# Design review: a minibinder against a Rhizobium RelE/ParE family toxin

The target is a type II toxin-antitoxin system RelE/ParE family toxin from Rhizobium.

Target sequence: MVAYRFYARADEAQDKIWSDTVEASGEKPADACILGLHAYLQRLCRDRLIWRRLPQRLAVQRSAYIGRYEHHYVFLREFDSGDLGVMSVLQNV

Starting binder sequence: GVSDEERALVYRLLGQQVRMMAPSLSDEEREKLREQAEETRREIREALKQGDKDEAFAALANFIEEN

Predicted structure:
Amino acid sequence: MVAYRFYARADEAQDKIWSDTVEASGEKPADACILGLHAYLQRLCRDRLIWRRLPQRLAVQRSAYIGRYEHHYVFLREFDSGDLGVMSVLQNV
Amino acid sequence: GVSDEERALVYRLLGQQVRMMAPSLSDEEREKLREQAEETRREIREALKQGDKDEAFAALANFIEEN
Repeated sequence: MVAYRFYARADEAQDKIWSDTVEASGEKPADACILGLHAYLQRLCRDRLIWRRLPQRLAVQRSAYIGRYEHHYVFLREFDSGDLGVMSVLQNV
Repeated sequence: GVSDEERALVYRLLGQQVRMMAPSLSDEEREKLREQAEETRREIREALKQGDKDEAFAALANFIEEN
């Protein structure tokens, strides 16, 4: 089974998303947001056909992918193992 | 085409990435980051001028991967 792994910066982004959401809306909405993000990533791991590949750039050897979960954009790459690497999680605020 | 809102989105996402990275960097590293971000902004501008939002996201993804 394909797994997903967070880069250090993406891990930090999750913590900030959680804490910002707690301040705006409370812990229950913040937990729901993070749980939903992880459920979305699990869906990607189960079905590679829904991965949205970005255009290949000339000097880049690996493809990048982009995903959207609600107001979040997730930038992704595929590791050699086939696992999904989460490079960044950015918010459309 | 690409709407004004979609243009603003891509630039906003680049800004968020830069702001997330900058506090942990030395002054020299911040200058290099700024230069890379400026180059990425130019690539985004060209892609959006051609109406190619996916190419704009690709430029951002490359910036993210390199920094």

Every structure and binding effect described here is computed rather than measured.

## Mutant 1: Ala58Ile, Ile64Met

The binder mutations Ala58Ile and Ile64Met appear highly detrimental to predicted binding, so the starting design remains the baseline. Both lie in helix 3, where Ala58 rests against target Arg57 and Ile64 fits against target Phe75, Met87 and Ser88. The mutant cannot be placed reliably on the target. Crowding at 58 or a poorer fit by flexible methionine could be responsible.

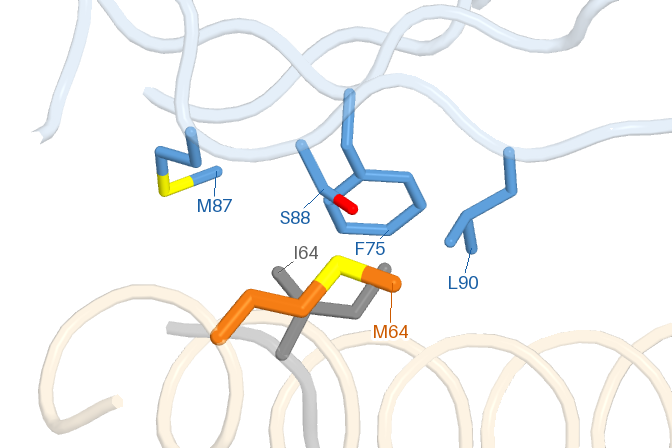
Binder Ile64Met near target Phe75, Met87, Ser88 and Leu90, with the old side chain gray, the new one orange and target residues blue. Here and below, any dashes link polar atoms that lie close in one sampled model; the text follows the consensus of the predictions, so the two can differ.

## Mutant 2: Gln16Val, Asn67Glu

The prediction for Gln16Val with Asn67Glu is strongly affinity-reducing, and neither is kept. Gln16, in binder helix 1, lies against target Gln91 and hydrogen-bonds to its backbone. The binder's terminal Asn67 bonds through its own backbone to target Arg9. No dependable pose emerges, but valine cannot make glutamine's side-chain hydrogen bond, which may contribute.

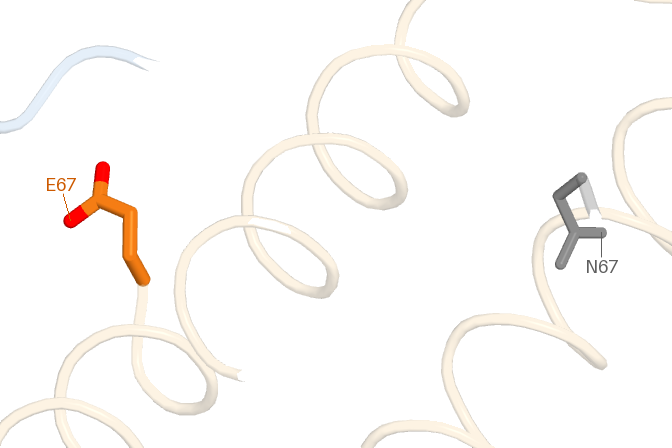
Binder Asn67Glu laid onto the baseline pose, with no target residue near enough to draw.

## Mutant 3: Leu9Tyr, Met21Tyr

Modeling suggests that Leu9Tyr with Met21Tyr loosens binding, and the baseline stands. In binder helix 1, Leu9 contacts target Tyr73 and Asn92, while Met21 leans on target Arg9. Rigid aromatic rings may fit these sites less well than aliphatic chains, although the mutant's placement is too uncertain to show it.

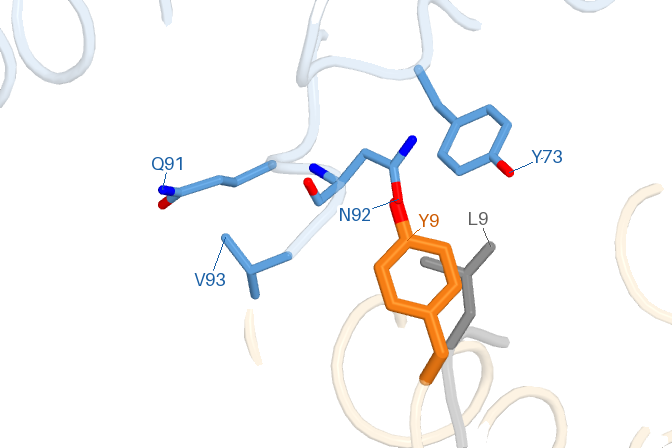
Binder Leu9Tyr beside target Tyr73, Gln91, Asn92 and Val93.

## Mutant 4: Met20Gln, Glu65Trp

Per the calculations, Met20Gln with Glu65Trp appears to boost binding greatly, and both enter the baseline. In binder helix 1, Met20 touches target Ala13, whereas Gln20 meets target Arg9 and hydrogen-bonds to the backbone of target Val89. In helix 3, Glu65 forms a salt bridge with target Arg77 and touches Met87. Trp65 gives up the bridge and spreads across target Arg62, Ser63, Ala64, Arg77 and Met87.

An amide suits an exposed strand backbone, and an indole can lie against both arginine and methionine. Either or both could explain the gain.

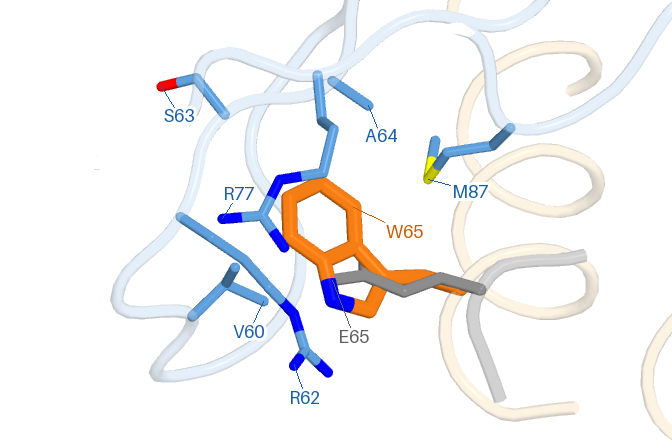
Binder Glu65Trp among target Val60, Arg62, Ser63, Ala64, Arg77 and Met87.

## Mutant 5: Gln17Arg, Leu60Asn

Gln17Arg with Leu60Asn appears very damaging to computed binding and is dropped. Gln17, in binder helix 1, hydrogen-bonds to target Ser88 and touches Leu90, while binder Leu60 in helix 3 covers target Phe75. The mutant has no trustworthy pose. Polar asparagine is plausibly a poor partner for that ring, and the new arginine may be repelled by target Arg9.

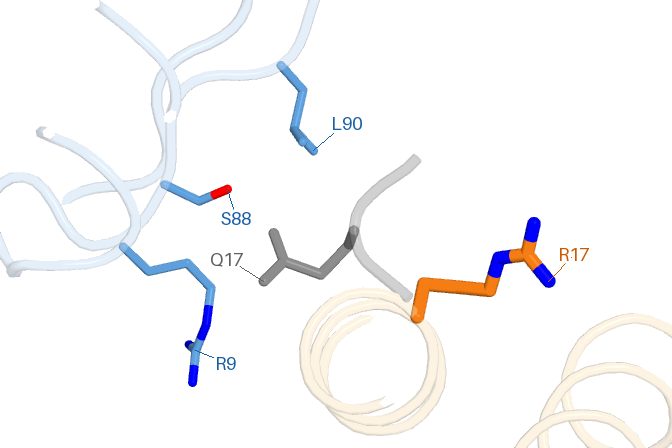
Binder Gln17Arg laid onto the baseline pose near target Arg9, Ser88 and Leu90.

## Mutant 6: Lys53Leu, Glu55Leu

The computed verdict on Lys53Leu with Glu55Leu is affinity-enhancing, and both are carried forward. Position 53, in binder helix 3, has no persistent target contact before or after. Binder Glu55 forms a salt bridge with target Arg57, whereas Leu55 only grazes target Pro55. Elsewhere, binder Gln16 gains packing against target Gln91. These contacts do not readily explain the improvement.

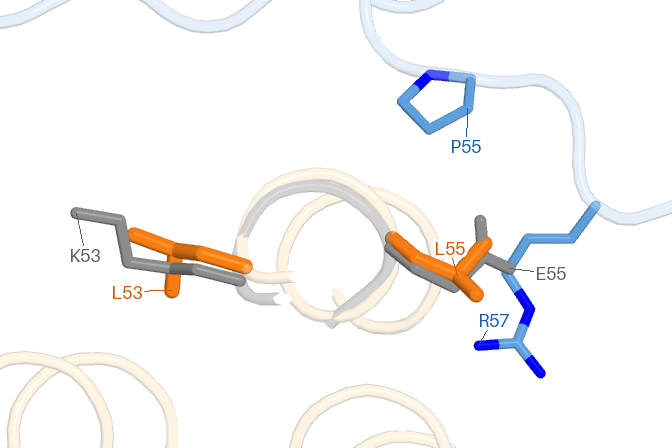
Binder Glu55Leu and Lys53Leu with target Pro55 and Arg57.

## Mutant 7: Gln20Met, Leu55Glu

The modeled complex suggests that Gln20Met with Leu55Glu weakens binding relative to the baseline, so neither reversion is kept. Binder Met20 returns to target Ala13 at the cost of the hydrogen bond to target Val89, and binder Glu55 recovers its bridge to target Arg57. The backbone bond may be worth more than the restored contacts, but the two positions are not tested separately.

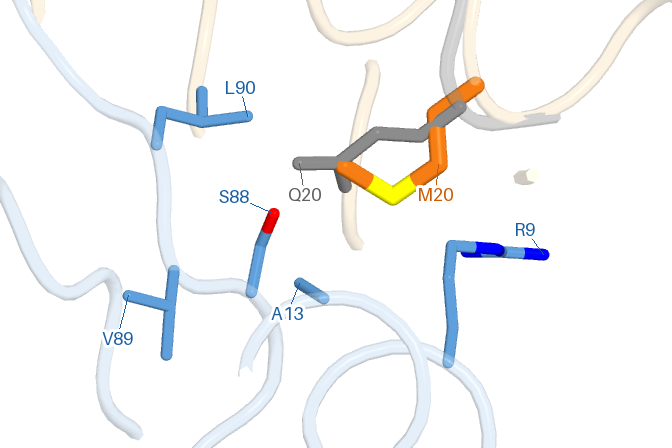
Binder Gln20Met with target Arg9, Ala13, Ser88, Val89 and Leu90.

## Mutant 8: Leu13Phe, Gln20Met

As computed, Leu13Phe with Gln20Met appears to compromise binding severely, leaving the baseline unchanged. In binder helix 1, Leu13 sits against target Tyr73 and Leu90, and Gln20 bonds to the backbone of target Val89. The mutant finds no convincing placement. Methionine cannot keep that bond, but it allows a defined pose in mutant 7, so phenylalanine's bulk is a reasonable suspect.

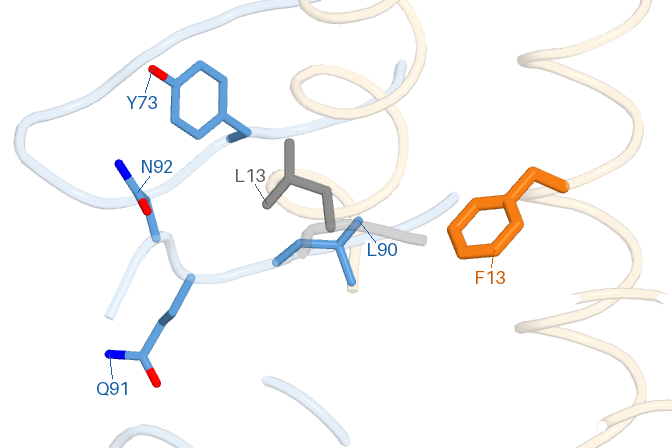
Binder Leu13Phe laid onto the baseline pose beside target Tyr73, Leu90, Gln91 and Asn92.

## Mutant 9: Gln17Phe, Trp65Leu

Gln17Phe with Trp65Leu appears roughly inconsequential for predicted binding and is not adopted. Binder Phe17 loses the hydrogen bond to target Ser88, keeps target Leu90 and reaches target Arg9. Binder Leu65 retains only target Met87 from tryptophan's broad footprint. Binder Leu13 also gains target Phe75, while binder Glu66 loses its salt bridge to target Arg62. New packing along helix 1 may offset the losses on helix 3.

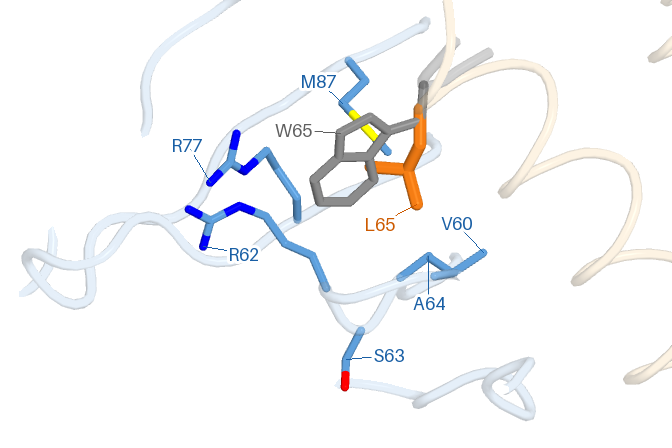
Binder Trp65Leu among target Val60, Arg62, Ser63, Ala64, Arg77 and Met87.

## Mutant 10: Ala61Ser, Asn67Ser

The prediction for Ala61Ser with Asn67Ser is affinity-enhancing, and this mutant becomes the baseline. In binder helix 3, Ser61 contacts target Phe75 as alanine does. The terminal Ser67 merely brushes target Arg9, without the earlier backbone hydrogen bond. Binder Leu13 and Phe57 both gain contact with target Phe75, so the benefit may be indirect, through closer seating around that ring.

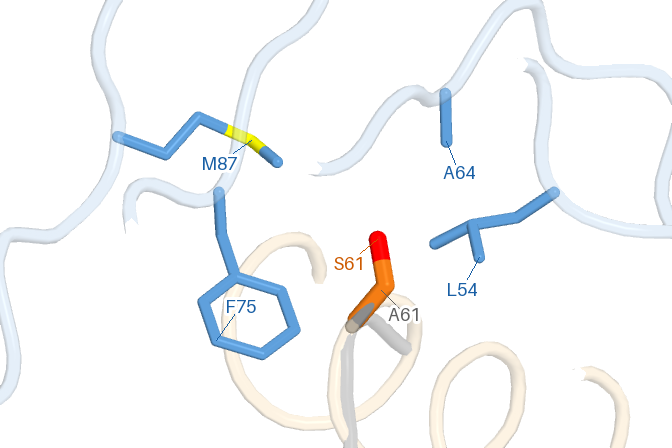
Binder Ala61Ser with target Leu54, Ala64, Phe75 and Met87.

## Mutant 11: Leu13Val, Glu66Lys

The modeled complex suggests that Leu13Val with Glu66Lys loosens binding sharply, and the pair is discarded. Binder Val13 keeps target Phe75 and Leu90 but no longer reaches Tyr73. In helix 3, Lys66 loses glutamate's salt bridge to target Arg62.

Binder Arg12 also loses its bond to target Asn92, binder Glu43 its bridge to target Arg57, and binder Trp65 its contact with target Ala64. New contacts from binder Phe57 to target Tyr73 and binder Asn62 to target Val60 apparently fail to compensate.

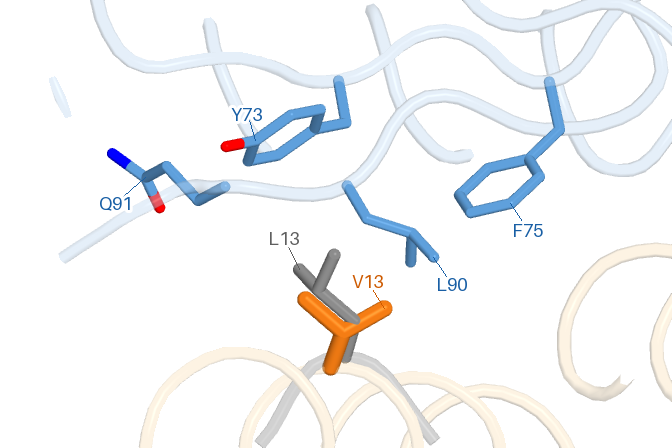
Binder Leu13Val with target Tyr73, Phe75, Leu90 and Gln91.

## Mutant 12: Leu9Met, Ile64Lys

Per the calculations, Leu9Met with Ile64Lys appears to impair binding heavily, and the baseline holds. Binder Leu9 normally meets target Tyr73 and Asn92, and binder Ile64 covers target Phe75, Met87 and Ser88. The mutant's pose is unresolved. Burying a lysine charge on that largely nonpolar patch is a likely cost, though methionine at 9 may add to it.

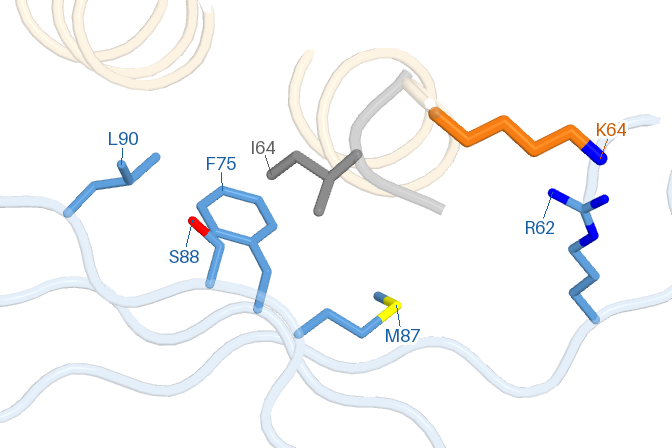
Binder Ile64Lys laid onto the baseline pose near target Arg62, Phe75, Met87, Ser88 and Leu90.

## Mutant 13: Phe57Met, Ala58Lys

Phe57Met with Ala58Lys appears highly detrimental to modeled binding and is set aside. In binder helix 3, Phe57 contacts target Leu54, Ile66 and Phe75, and methionine trades target Leu54 for Tyr73. Binder position 58 moves from target Pro55 to Leu58. The pose shifts, parting binder Met21 from target Arg9 and breaking the bridges from binder Glu43 and Asp54 to target Arg57 and Arg52, respectively. An aromatic ring beside a small residue may be what seats this helix.

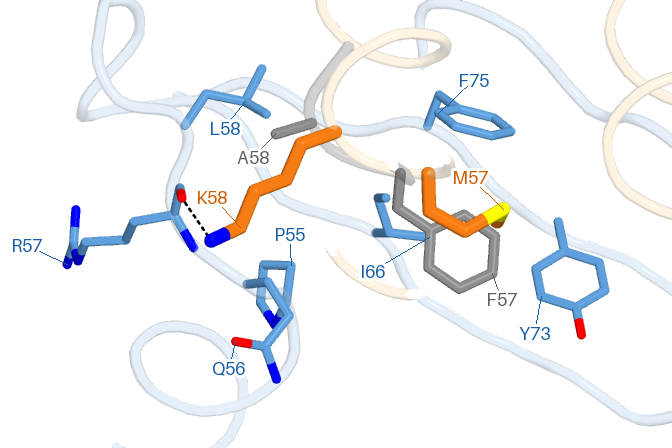
Binder Phe57Met and Ala58Lys with target Pro55, Arg57, Leu58, Ile66, Tyr73 and Phe75.

## Mutant 14: Leu13Ile, Glu66Asp

The computed verdict on Leu13Ile with Glu66Asp is strongly affinity-reducing, so neither is retained. Binder Ile13 still touches target Tyr73, Phe75 and Leu90, and binder Asp66 still pairs with target Arg62, so the direct contacts do not explain the drop. However, binder Gln17 loses target Leu90, and binder Gln20 loses its bond to target Val89. Altered branching or reach may displace helix 1 slightly.

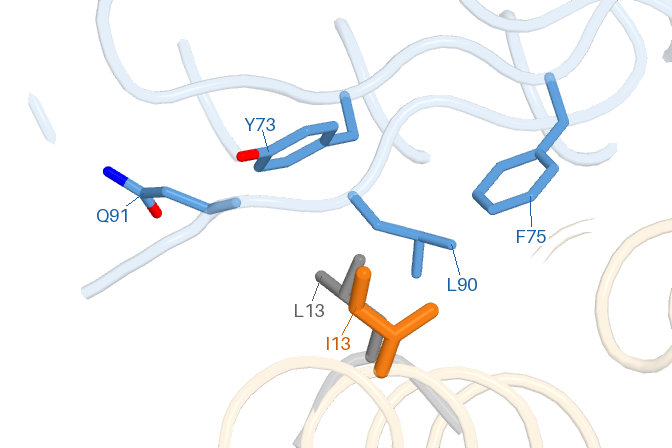
Binder Leu13Ile with target Tyr73, Phe75, Leu90 and Gln91.

## Mutant 15: Leu55Val, Glu66Arg

The modeled complex suggests that Leu55Val with Glu66Arg loosens binding, and the baseline stays. Binder Val55 rests on target Pro55 and Arg57, where leucine hardly makes contact. Binder Arg66 has no lasting partner, forfeiting the bridge to target Arg62. As in mutant 11, binder Glu43 loses its bridge to target Arg57 and binder Trp65 loses target Ala64. The shared positive charge at 66 is a plausible cause.

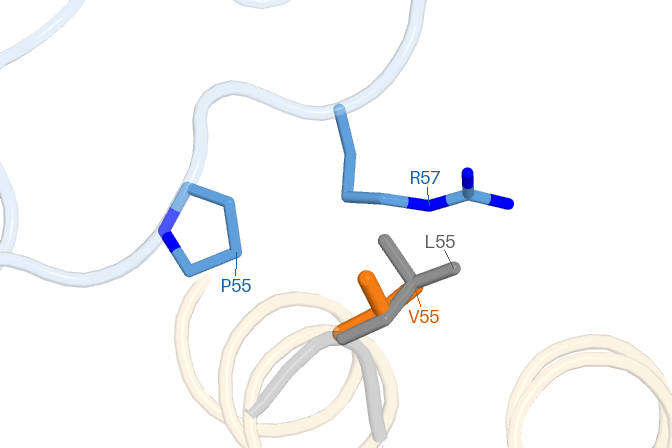
Binder Leu55Val beside target Pro55 and Arg57.

## Mutant 16: Glu43Gln, Trp65Asp

As computed, Glu43Gln with Trp65Asp appears to compromise binding and is not kept. In binder helix 2, Gln43 replaces the salt bridge to target Arg57 with a hydrogen bond and packing. Binder Asp65 keeps target Met87 and bridges to target Arg62, while binder Glu66 loses that same bridge. Binder Asp54 gains target Leu54. The mutant thus seems to surrender tryptophan's broad coverage only to relocate an existing charge pair.

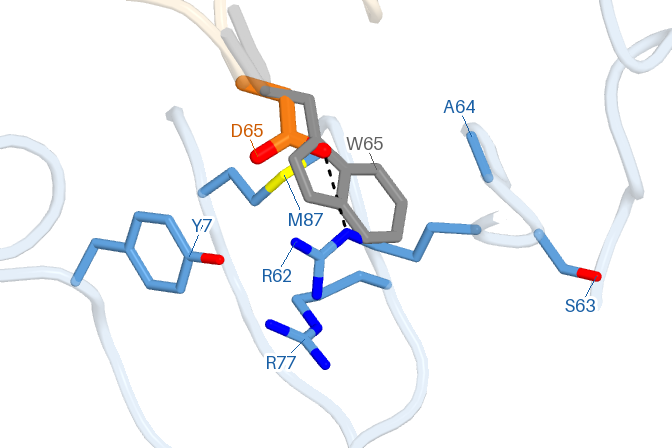
Binder Trp65Asp among target Tyr7, Arg62, Ser63, Ala64, Arg77 and Met87.

## Mutant 17: Leu13Val, Gln16Leu

Leu13Val with Gln16Leu appears very harmful to predicted binding, and both are dropped. In the baseline, binder Leu13 spans target Tyr73, Phe75 and Leu90, while binder Gln16 lies along target Leu90 and Gln91 and bonds to the latter's backbone. No reliable complex is obtained. Shorter reach at 13 and loss of the amide at 16 could together unseat helix 1.

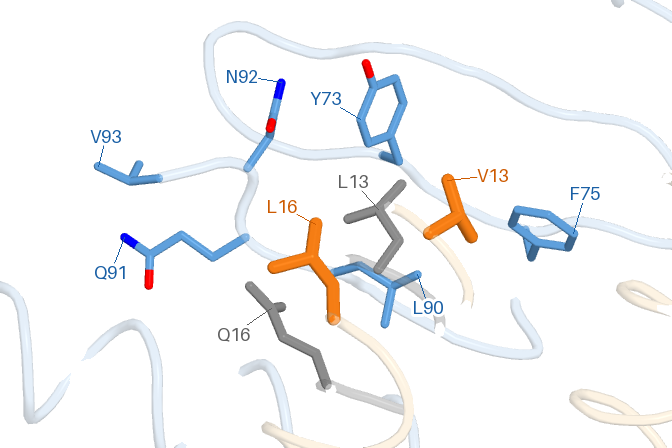
Binder Leu13Val and Gln16Leu with target Tyr73, Phe75, Leu90, Gln91, Asn92 and Val93.

## Mutant 18: Leu9Phe, Glu43Ser

The prediction for Leu9Phe with Glu43Ser is strongly affinity-reducing, and the baseline is unchanged. Binder Phe9 keeps leucine's contacts with target Tyr73 and Asn92, but binder Ser43 only skims target Arg57, with no salt bridge. Binder Leu13 also loses target Phe75. The missing charge pair, a nudge to helix 1 from the larger ring, or both may account for the decline.

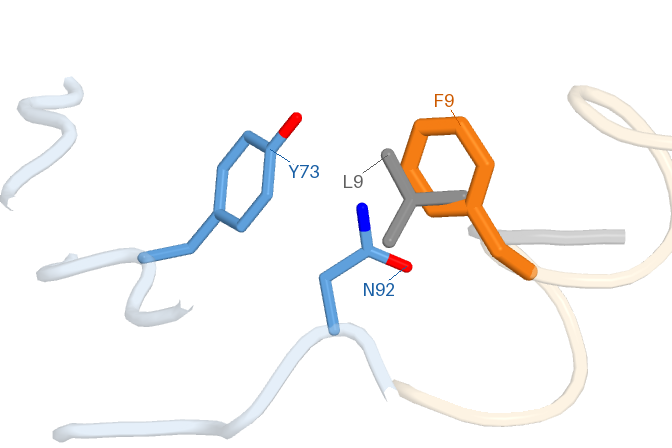
Binder Leu9Phe beside target Tyr73 and Asn92.

## The resulting design

The best design is mutant 10, which carries Met20Gln, Lys53Leu, Glu55Leu, Ala61Ser, Glu65Trp and Asn67Ser. Its interface is modeled with confidence, and it is predicted to bind far better than the starting design.

Final binder sequence: GVSDEERALVYRLLGQQVRQMAPSLSDEEREKLREQAEETRREIREALKQGDLDLAFAALSNFIWES

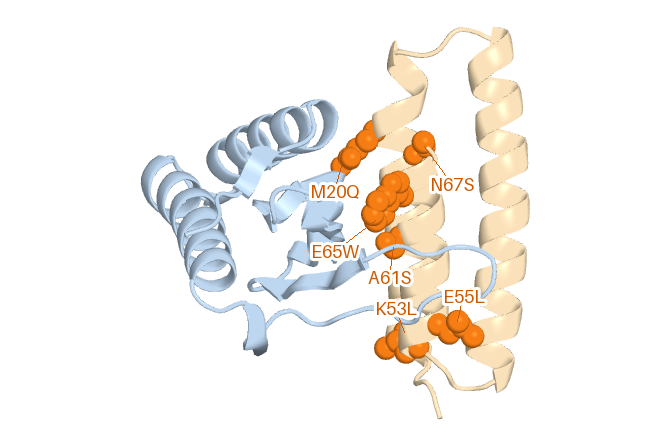
The whole final complex, with the target pale blue, the binder pale orange and side chains that differ from the start as orange spheres.

## What this target wants from a binder

Because every mutant changes two residues, preferences at single positions are inferences. The predictions favor a closely fitted nonpolar core over target Tyr73, Phe75, Met87 and Leu90, supplied by binder Leu9, Leu13, Phe57, Leu60 and Ile64, with small residues at 58 and 61. At binder position 65 they favor tryptophan over an acid, although leucine does about as well when paired with Phe17.

Around that core, they favor binder Gln16 and Gln20 for bonding to the backbone of target Gln91 and Val89. Binder Arg12 and Gln17 add hydrogen bonds to target Asn92 and Ser88, and binder Glu43, Asp54 and Glu66 pair with target Arg57, Arg52 and Arg62, respectively. Salt bridges from binder positions 55 and 65 seem dispensable.

On the binder, the predictions argue against aromatic rings at 9, larger or beta-branched replacements for Leu13, polar or charged residues at 60 and 64, bulk at 58, positive charge at 17 or 66, and loss of the amides at 16 and 20 or the acid at 43.